# A nanobody against the ribonuclease VapC

Let's begin with the starting design, a nanobody of 121 residues, and its target, the ribonuclease VapC from an Actinomycetes bacterium. Every structure and every effect on binding described here was computed, and none was observed in an experiment.

The target sequence: MTCVIDASLMVSYLIRDENSDLADPIVWNQATTVSHVPSLWLYEIASAFRLAELRKRITEEDTQIAMQGLKIMMVDHHHPSTESILEISRQTGLTVYDASYIALCLRDDLPLATLDKKLRSAAIELGIKVLV

The starting nanobody: QVQLQESGGGLVQAGGSLRLSCAASGRTSSIFDMGWFRQAPGTEREFVAAIRWSRGWTYYADSVKGRFTISIDKAKNTVYLQMNSLKPEDTAVYYCAARSTDRDPDQPAYWGQGTQVTVSS

Numbering runs sequentially along each chain, without an antibody scheme.

The nanobody lay across a mostly helical surface. From CDR1, Phe32 rested among the target's Tyr13, Ile65, Gly69 and Ile72. The binder's Asp33, Phe37, Phe47, Ala97 and Arg99 surrounded the target's Trp28. CDR2 reached the target's Tyr13 to Asp24 stretch and Asp62, while CDR3 extended toward its Gln68 to Met74 stretch.

A script made the swaps, always on the best design so far, which we'll call the incumbent.

## The contacts of CDR3 and CDR2

The first mutant, T101S, trimmed a CDR3 threonine that leaned on the target's Gln68. Predicted affinity was essentially unchanged, and the incumbent stayed. Serine hydrogen-bonded to Gln68 and touched Lys71, which suggested that the threonine's methyl group was dispensable.

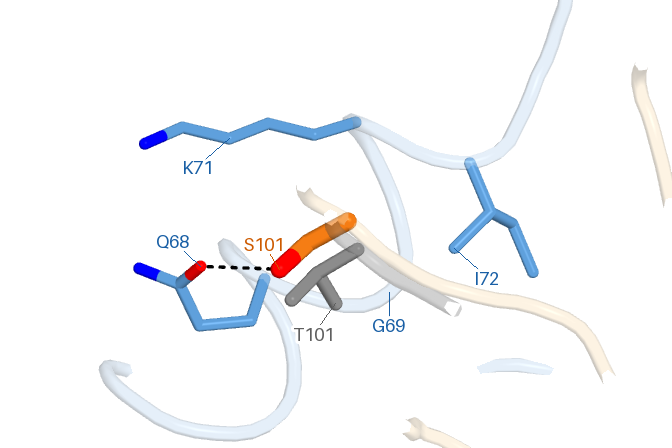
T101S near the target's Gln68, Lys71 and Ile72, with the old side chain gray, the new one orange and target residues blue. Each close-up shows one of several predicted models, with close polar atoms joined by dashes; the text counts only contacts that most of the models share.

Next came R52I in CDR2, where arginine hydrogen-bonded to the backbone of the target's Tyr13 and Leu14. This was predicted to impair binding and was dropped. Isoleucine made no lasting contact, and the binder's Phe32 and Arg99 stopped packing against Tyr13. A short hydrocarbon presumably could not replace a long hydrogen-bond donor.

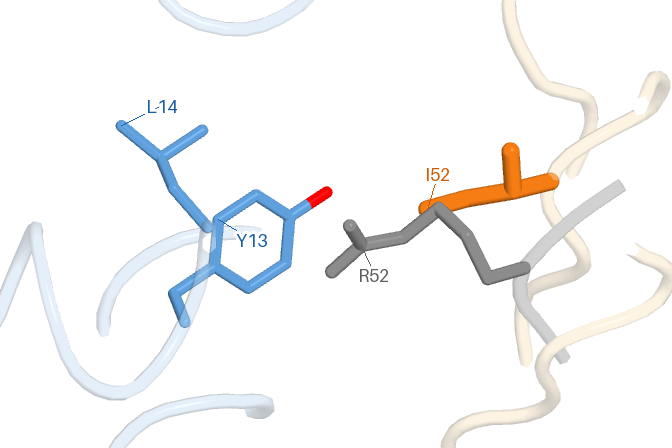
R52I beside the target's Tyr13 and Leu14.

A50L enlarged a CDR2 alanine that only grazed the target's Asp24 and Trp28. The predicted effect was negative, so alanine stayed. Leucine did press against both residues, but the binder's Arg103 lost its bond to the target's Ile72 backbone. The added bulk may have nudged the nanobody out of place.

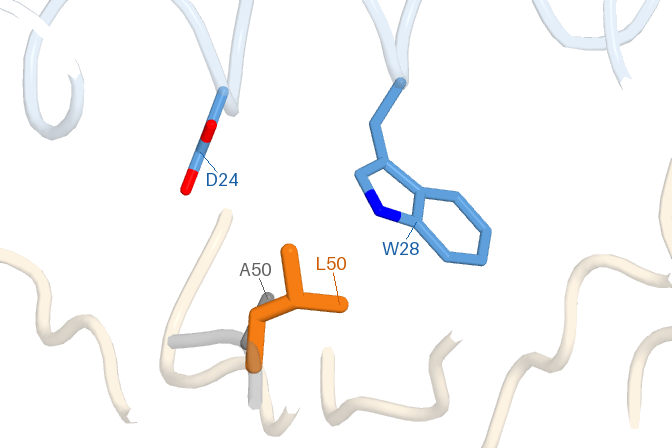
A50L with the target's Asp24 and Trp28.

## The patch around the target's Gly69 and Ile72

F32L/S100R/R103K changed Phe32 in its largely nonpolar patch, a CDR3 serine that brushed the target's Ile72, and a CDR3 arginine bonded to the target's backbone from Lys71 to Met73. The mutant was expected to be a much weaker binder and was discarded. Leu32 kept only Gly69, Arg100 still just skimmed Ile72, and Lys103 lost the backbone bonds. We can't apportion blame among simultaneous swaps.

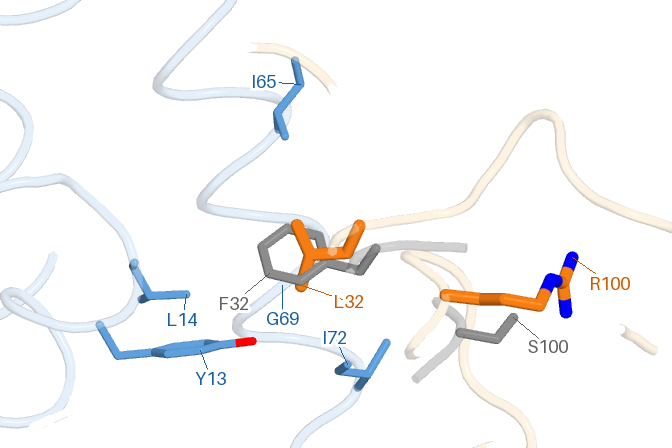
F32L/S100R with the target's Tyr13, Leu14, Ile65, Gly69 and Ile72.

F32R replaced that same ring, seated between the target's Tyr13 and Ile72, on its own. Predicted affinity fell sharply, and the incumbent held. Arginine touched only Gln68, and even the salt bridge from the binder's Lys65 to the target's Asp21 vanished. A flexible, charged chain probably covered this patch poorly.

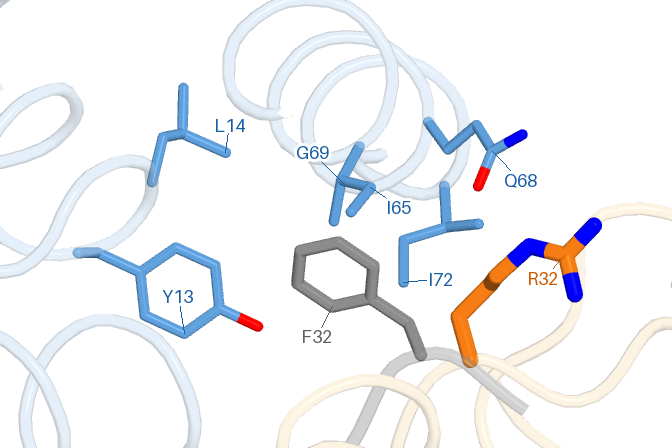
F32R among the target's Tyr13, Ile65, Gln68, Gly69 and Ile72.

F32I/S54L paired another replacement of the ring with a swap at a CDR2 serine that scarcely reached the target's Ile65. The pair was expected to hurt, and neither was kept. Leu54 settled against Ile65, while Ile32 touched Gln68 and Ile72 but missed Tyr13 and Gly69. Losing the broad aromatic face was a plausible cause, though not an isolated one.

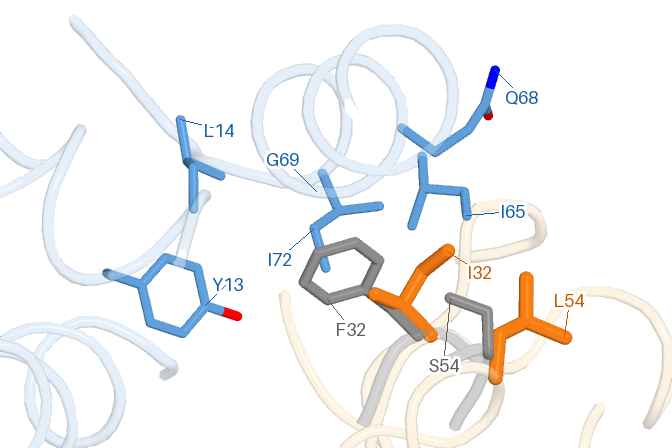
F32I/S54L with the target's Tyr13, Ile65, Gln68, Gly69 and Ile72.

## Around the target's Asp24, Trp28 and Ile65

D33E/R55L altered a CDR1 aspartate that hydrogen-bonded to the target's Tyr13 and lay against Trp28, plus a CDR2 arginine salt-bridged to the target's Asp62. Together they were predicted to improve binding, and this mutant became the incumbent. Glu33 hydrogen-bonded to Trp28, despite approaching the like-charged Asp24. Leu55 traded the salt bridge for packing against Asp62, Ile65 and Ala66. Either the longer reach or the nonpolar cover could have been responsible.

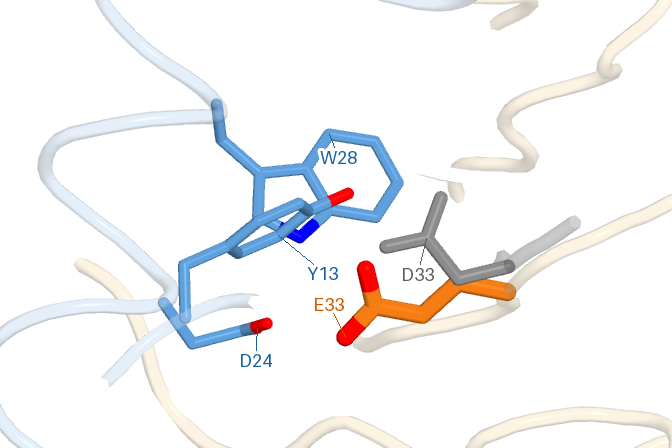
D33E beside the target's Tyr13, Asp24 and Trp28.

Y59L removed a CDR2 ring that spanned the target's Arg16, Ser20 and Asp24. Predicted affinity fell, so tyrosine remained. Leucine reached only Asp24. The binder's Arg52 also lost a salt bridge it had formed with Asp24, and Leu55 left Asp62 and Ala66, suggesting that the ring helped seat the whole loop.

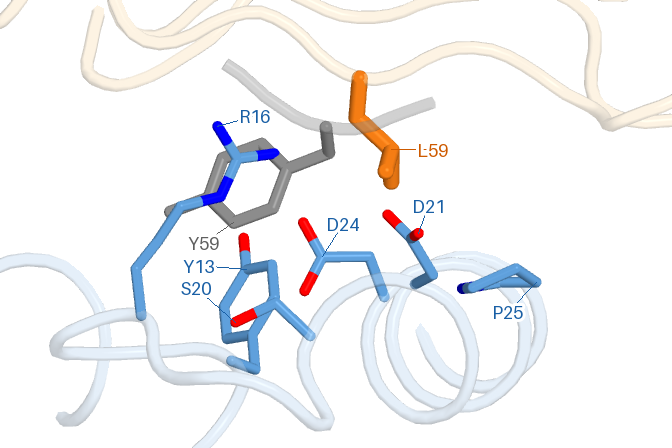
Y59L with the target's Arg16, Ser20 and Asp24.

E33R reversed the charge of the glutamate bonded to the target's Trp28 and close to Asp24. The predicted effect was strongly negative, and glutamate stayed. Arginine did form a salt bridge with Asp24 and lay against Tyr13 and Trp28, but the binder's Arg52 lost its packing with Tyr13, and Arg99 let go of the target's Val27. Perhaps an acid here balanced those neighboring arginines.

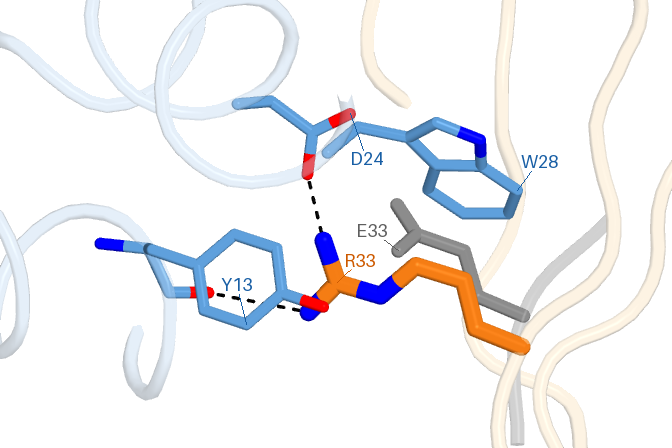
E33R with the target's Tyr13, Asp24 and Trp28.

E33L instead made that Trp28-facing position nonpolar. It was expected to hurt badly and was rejected. The mutant could not be placed reliably on the target, so we have no contacts to read. As with arginine, the missing carboxylate was a likely cause.

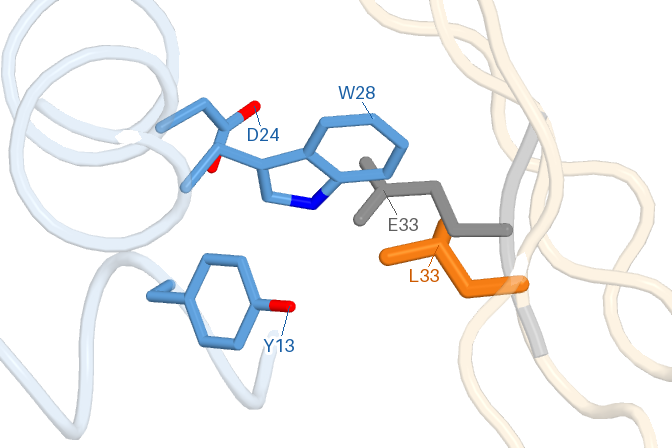
E33L and the target's Tyr13, Asp24 and Trp28.

R52M/P108T changed the arginine that held the target's Tyr13 and Asp24, along with a CDR3 proline resting on the target's Ala31 and Thr32. This mutant was expected to be a far weaker binder and was set aside. Again, no trustworthy binding arrangement emerged. Methionine lacked arginine's polar tip and threonine lacked proline's rigidity, but their effects could not be separated.

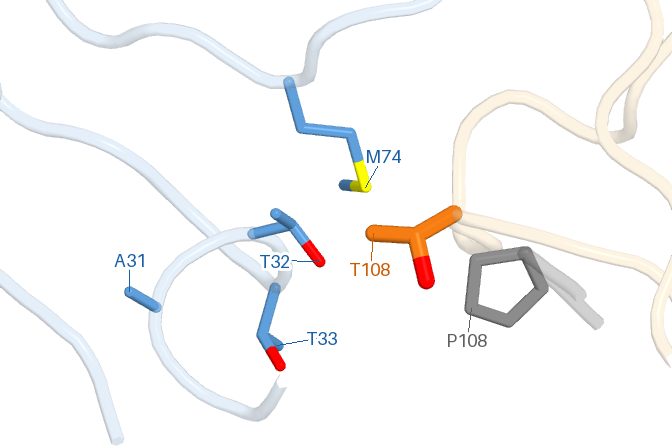
P108T with the target's Ala31, Thr32 and Met74.

S54V returned to the serine at the fringe of the target's Ile65. Predicted affinity rose, and valine joined the incumbent. It nestled against Ile65, and the binder's Arg99 regained packing with Tyr13, although Glu33 lost its bond to Trp28. Nonpolar contact probably suited this spot, so Leu54 may not have been the trouble in the earlier pair.

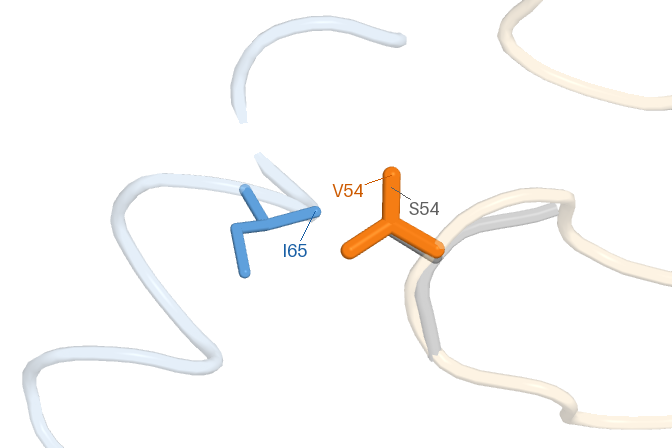
S54V next to the target's Ile65.

## The target's Tyr13, Trp28 and their neighbors

R99L replaced a well-connected CDR3 arginine, which hydrogen-bonded to the target's Tyr13 and the Val27 backbone and also lay against Trp28 and Ile72. The predicted effect was positive, and the swap was carried forward. Leucine kept only Trp28 and Ile72, while Glu33 recovered its Trp28 bond and the binder's Arg103 gained one to the target's Ala31 backbone. Burying a charge among these hydrophobic residues may have cost more than its bonds repaid.

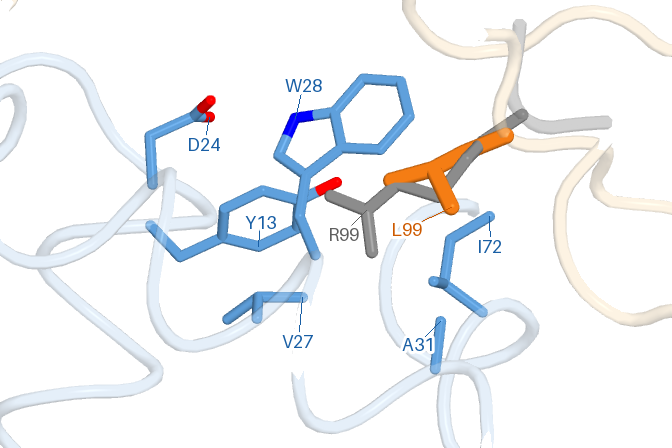
R99L among the target's Tyr13, Val27, Trp28 and Ile72.

R52N put a short polar residue where arginine lay against the target's Tyr13 and bonded to its backbone. It was predicted to impair binding severely, so arginine stayed. Asparagine found no stable contact, and the binder's Phe47 left the target's Pro25. Taken with isoleucine and methionine, this suggested that the position needed both length and a hydrogen-bonding tip.

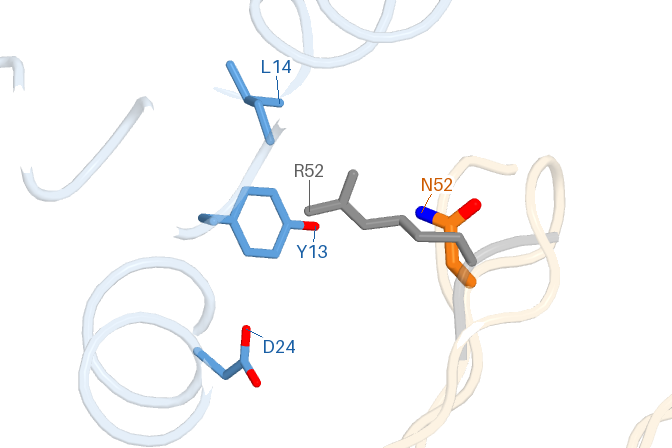
R52N with the target's Tyr13, Leu14 and Asp24.

## CDR3 along the target's Gln68 and Thr32

T101I revisited the threonine, now touching the target's Gln68 and Lys71. It was expected neither to help nor to hurt, and the incumbent stood. Isoleucine met the same residues, so this position seemed indifferent to having a hydroxyl.

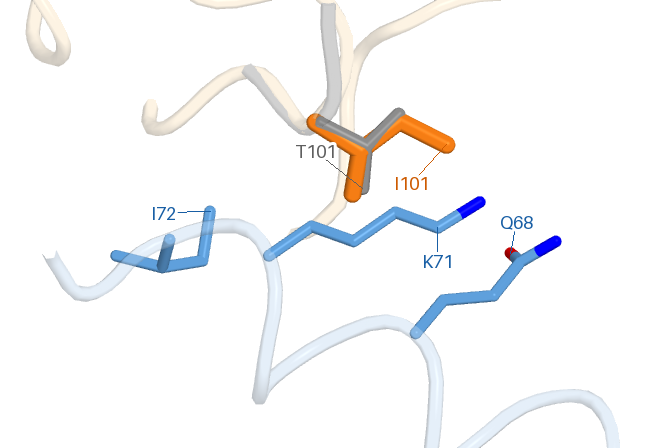
T101I beside the target's Gln68, Lys71 and Ile72.

S30N/T101I/A109L combined that swap at the Gln68 and Lys71 contact with changes to a CDR1 serine and a CDR3 alanine, neither of which consistently touched the target. The mutant was expected to be a stronger binder, and all three swaps were kept. Asn30 stayed clear of the target and Ile101 held the same partners, while Leu109 reached the target's Trp28 and Thr32. That new packing was the likeliest explanation, though A109L was never tried alone.

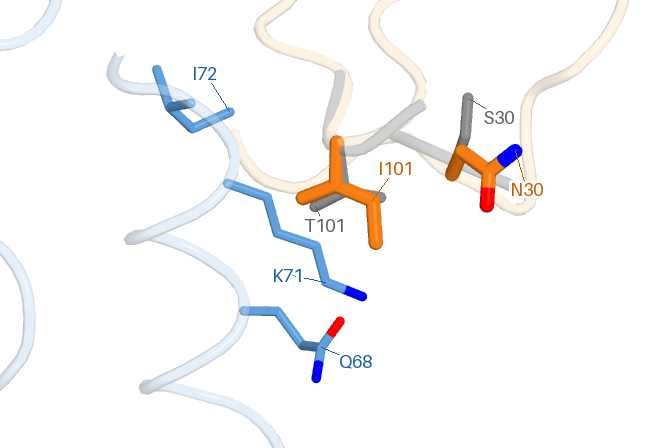
T101I/S30N with the target's Gln68, Lys71 and Ile72.

## What the target wants

That last mutant was the best overall, carrying S30N/D33E/S54V/R55L/R99L/T101I/A109L. Its interface was modelled with confidence, and it was expected to be a far stronger binder than the starting design.

Its sequence: QVQLQESGGGLVQAGGSLRLSCAASGRTSNIFEMGWFRQAPGTEREFVAAIRWVLGWTYYADSVKGRFTISIDKAKNTVYLQMNSLKPEDTAVYYCAALSIDRDPDQPLYWGQGTQVTVSS

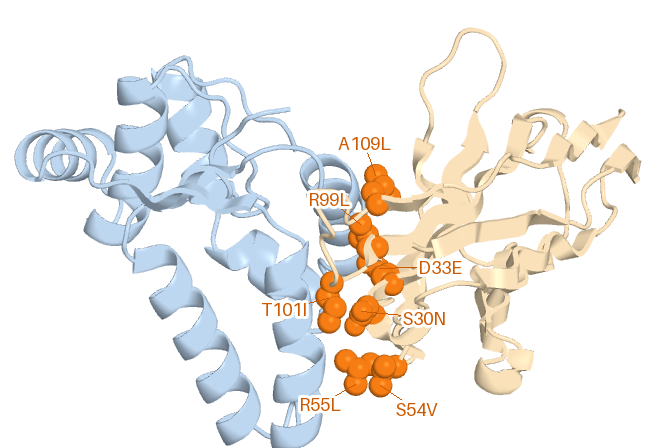
The final complex, with the target pale blue, the binder pale orange and side chains that differ from the start as orange spheres.

So what should we take away? The predictions favored an aromatic ring at binder position 32, over the target's Tyr13, Gly69 and Ile72, and another at 59, across its Arg16, Ser20 and Asp24. They favored an acid at 33, by Tyr13 and Trp28, and arginine at 52, reaching the Tyr13 backbone.

Around those anchors, they favored nonpolar side chains: valine at 54 against the target's Ile65, and leucine at 99 against Trp28 and Ile72. Leucines at 55 and 109 fitted that pattern, but were tested only alongside other swaps. Position 101 tolerated serine, threonine and isoleucine.

The predictions argued against removing either ring, replacing Arg52, making position 33 basic or hydrophobic, and crowding position 50 with leucine. Even a new salt bridge was not enough when the surrounding contacts suffered.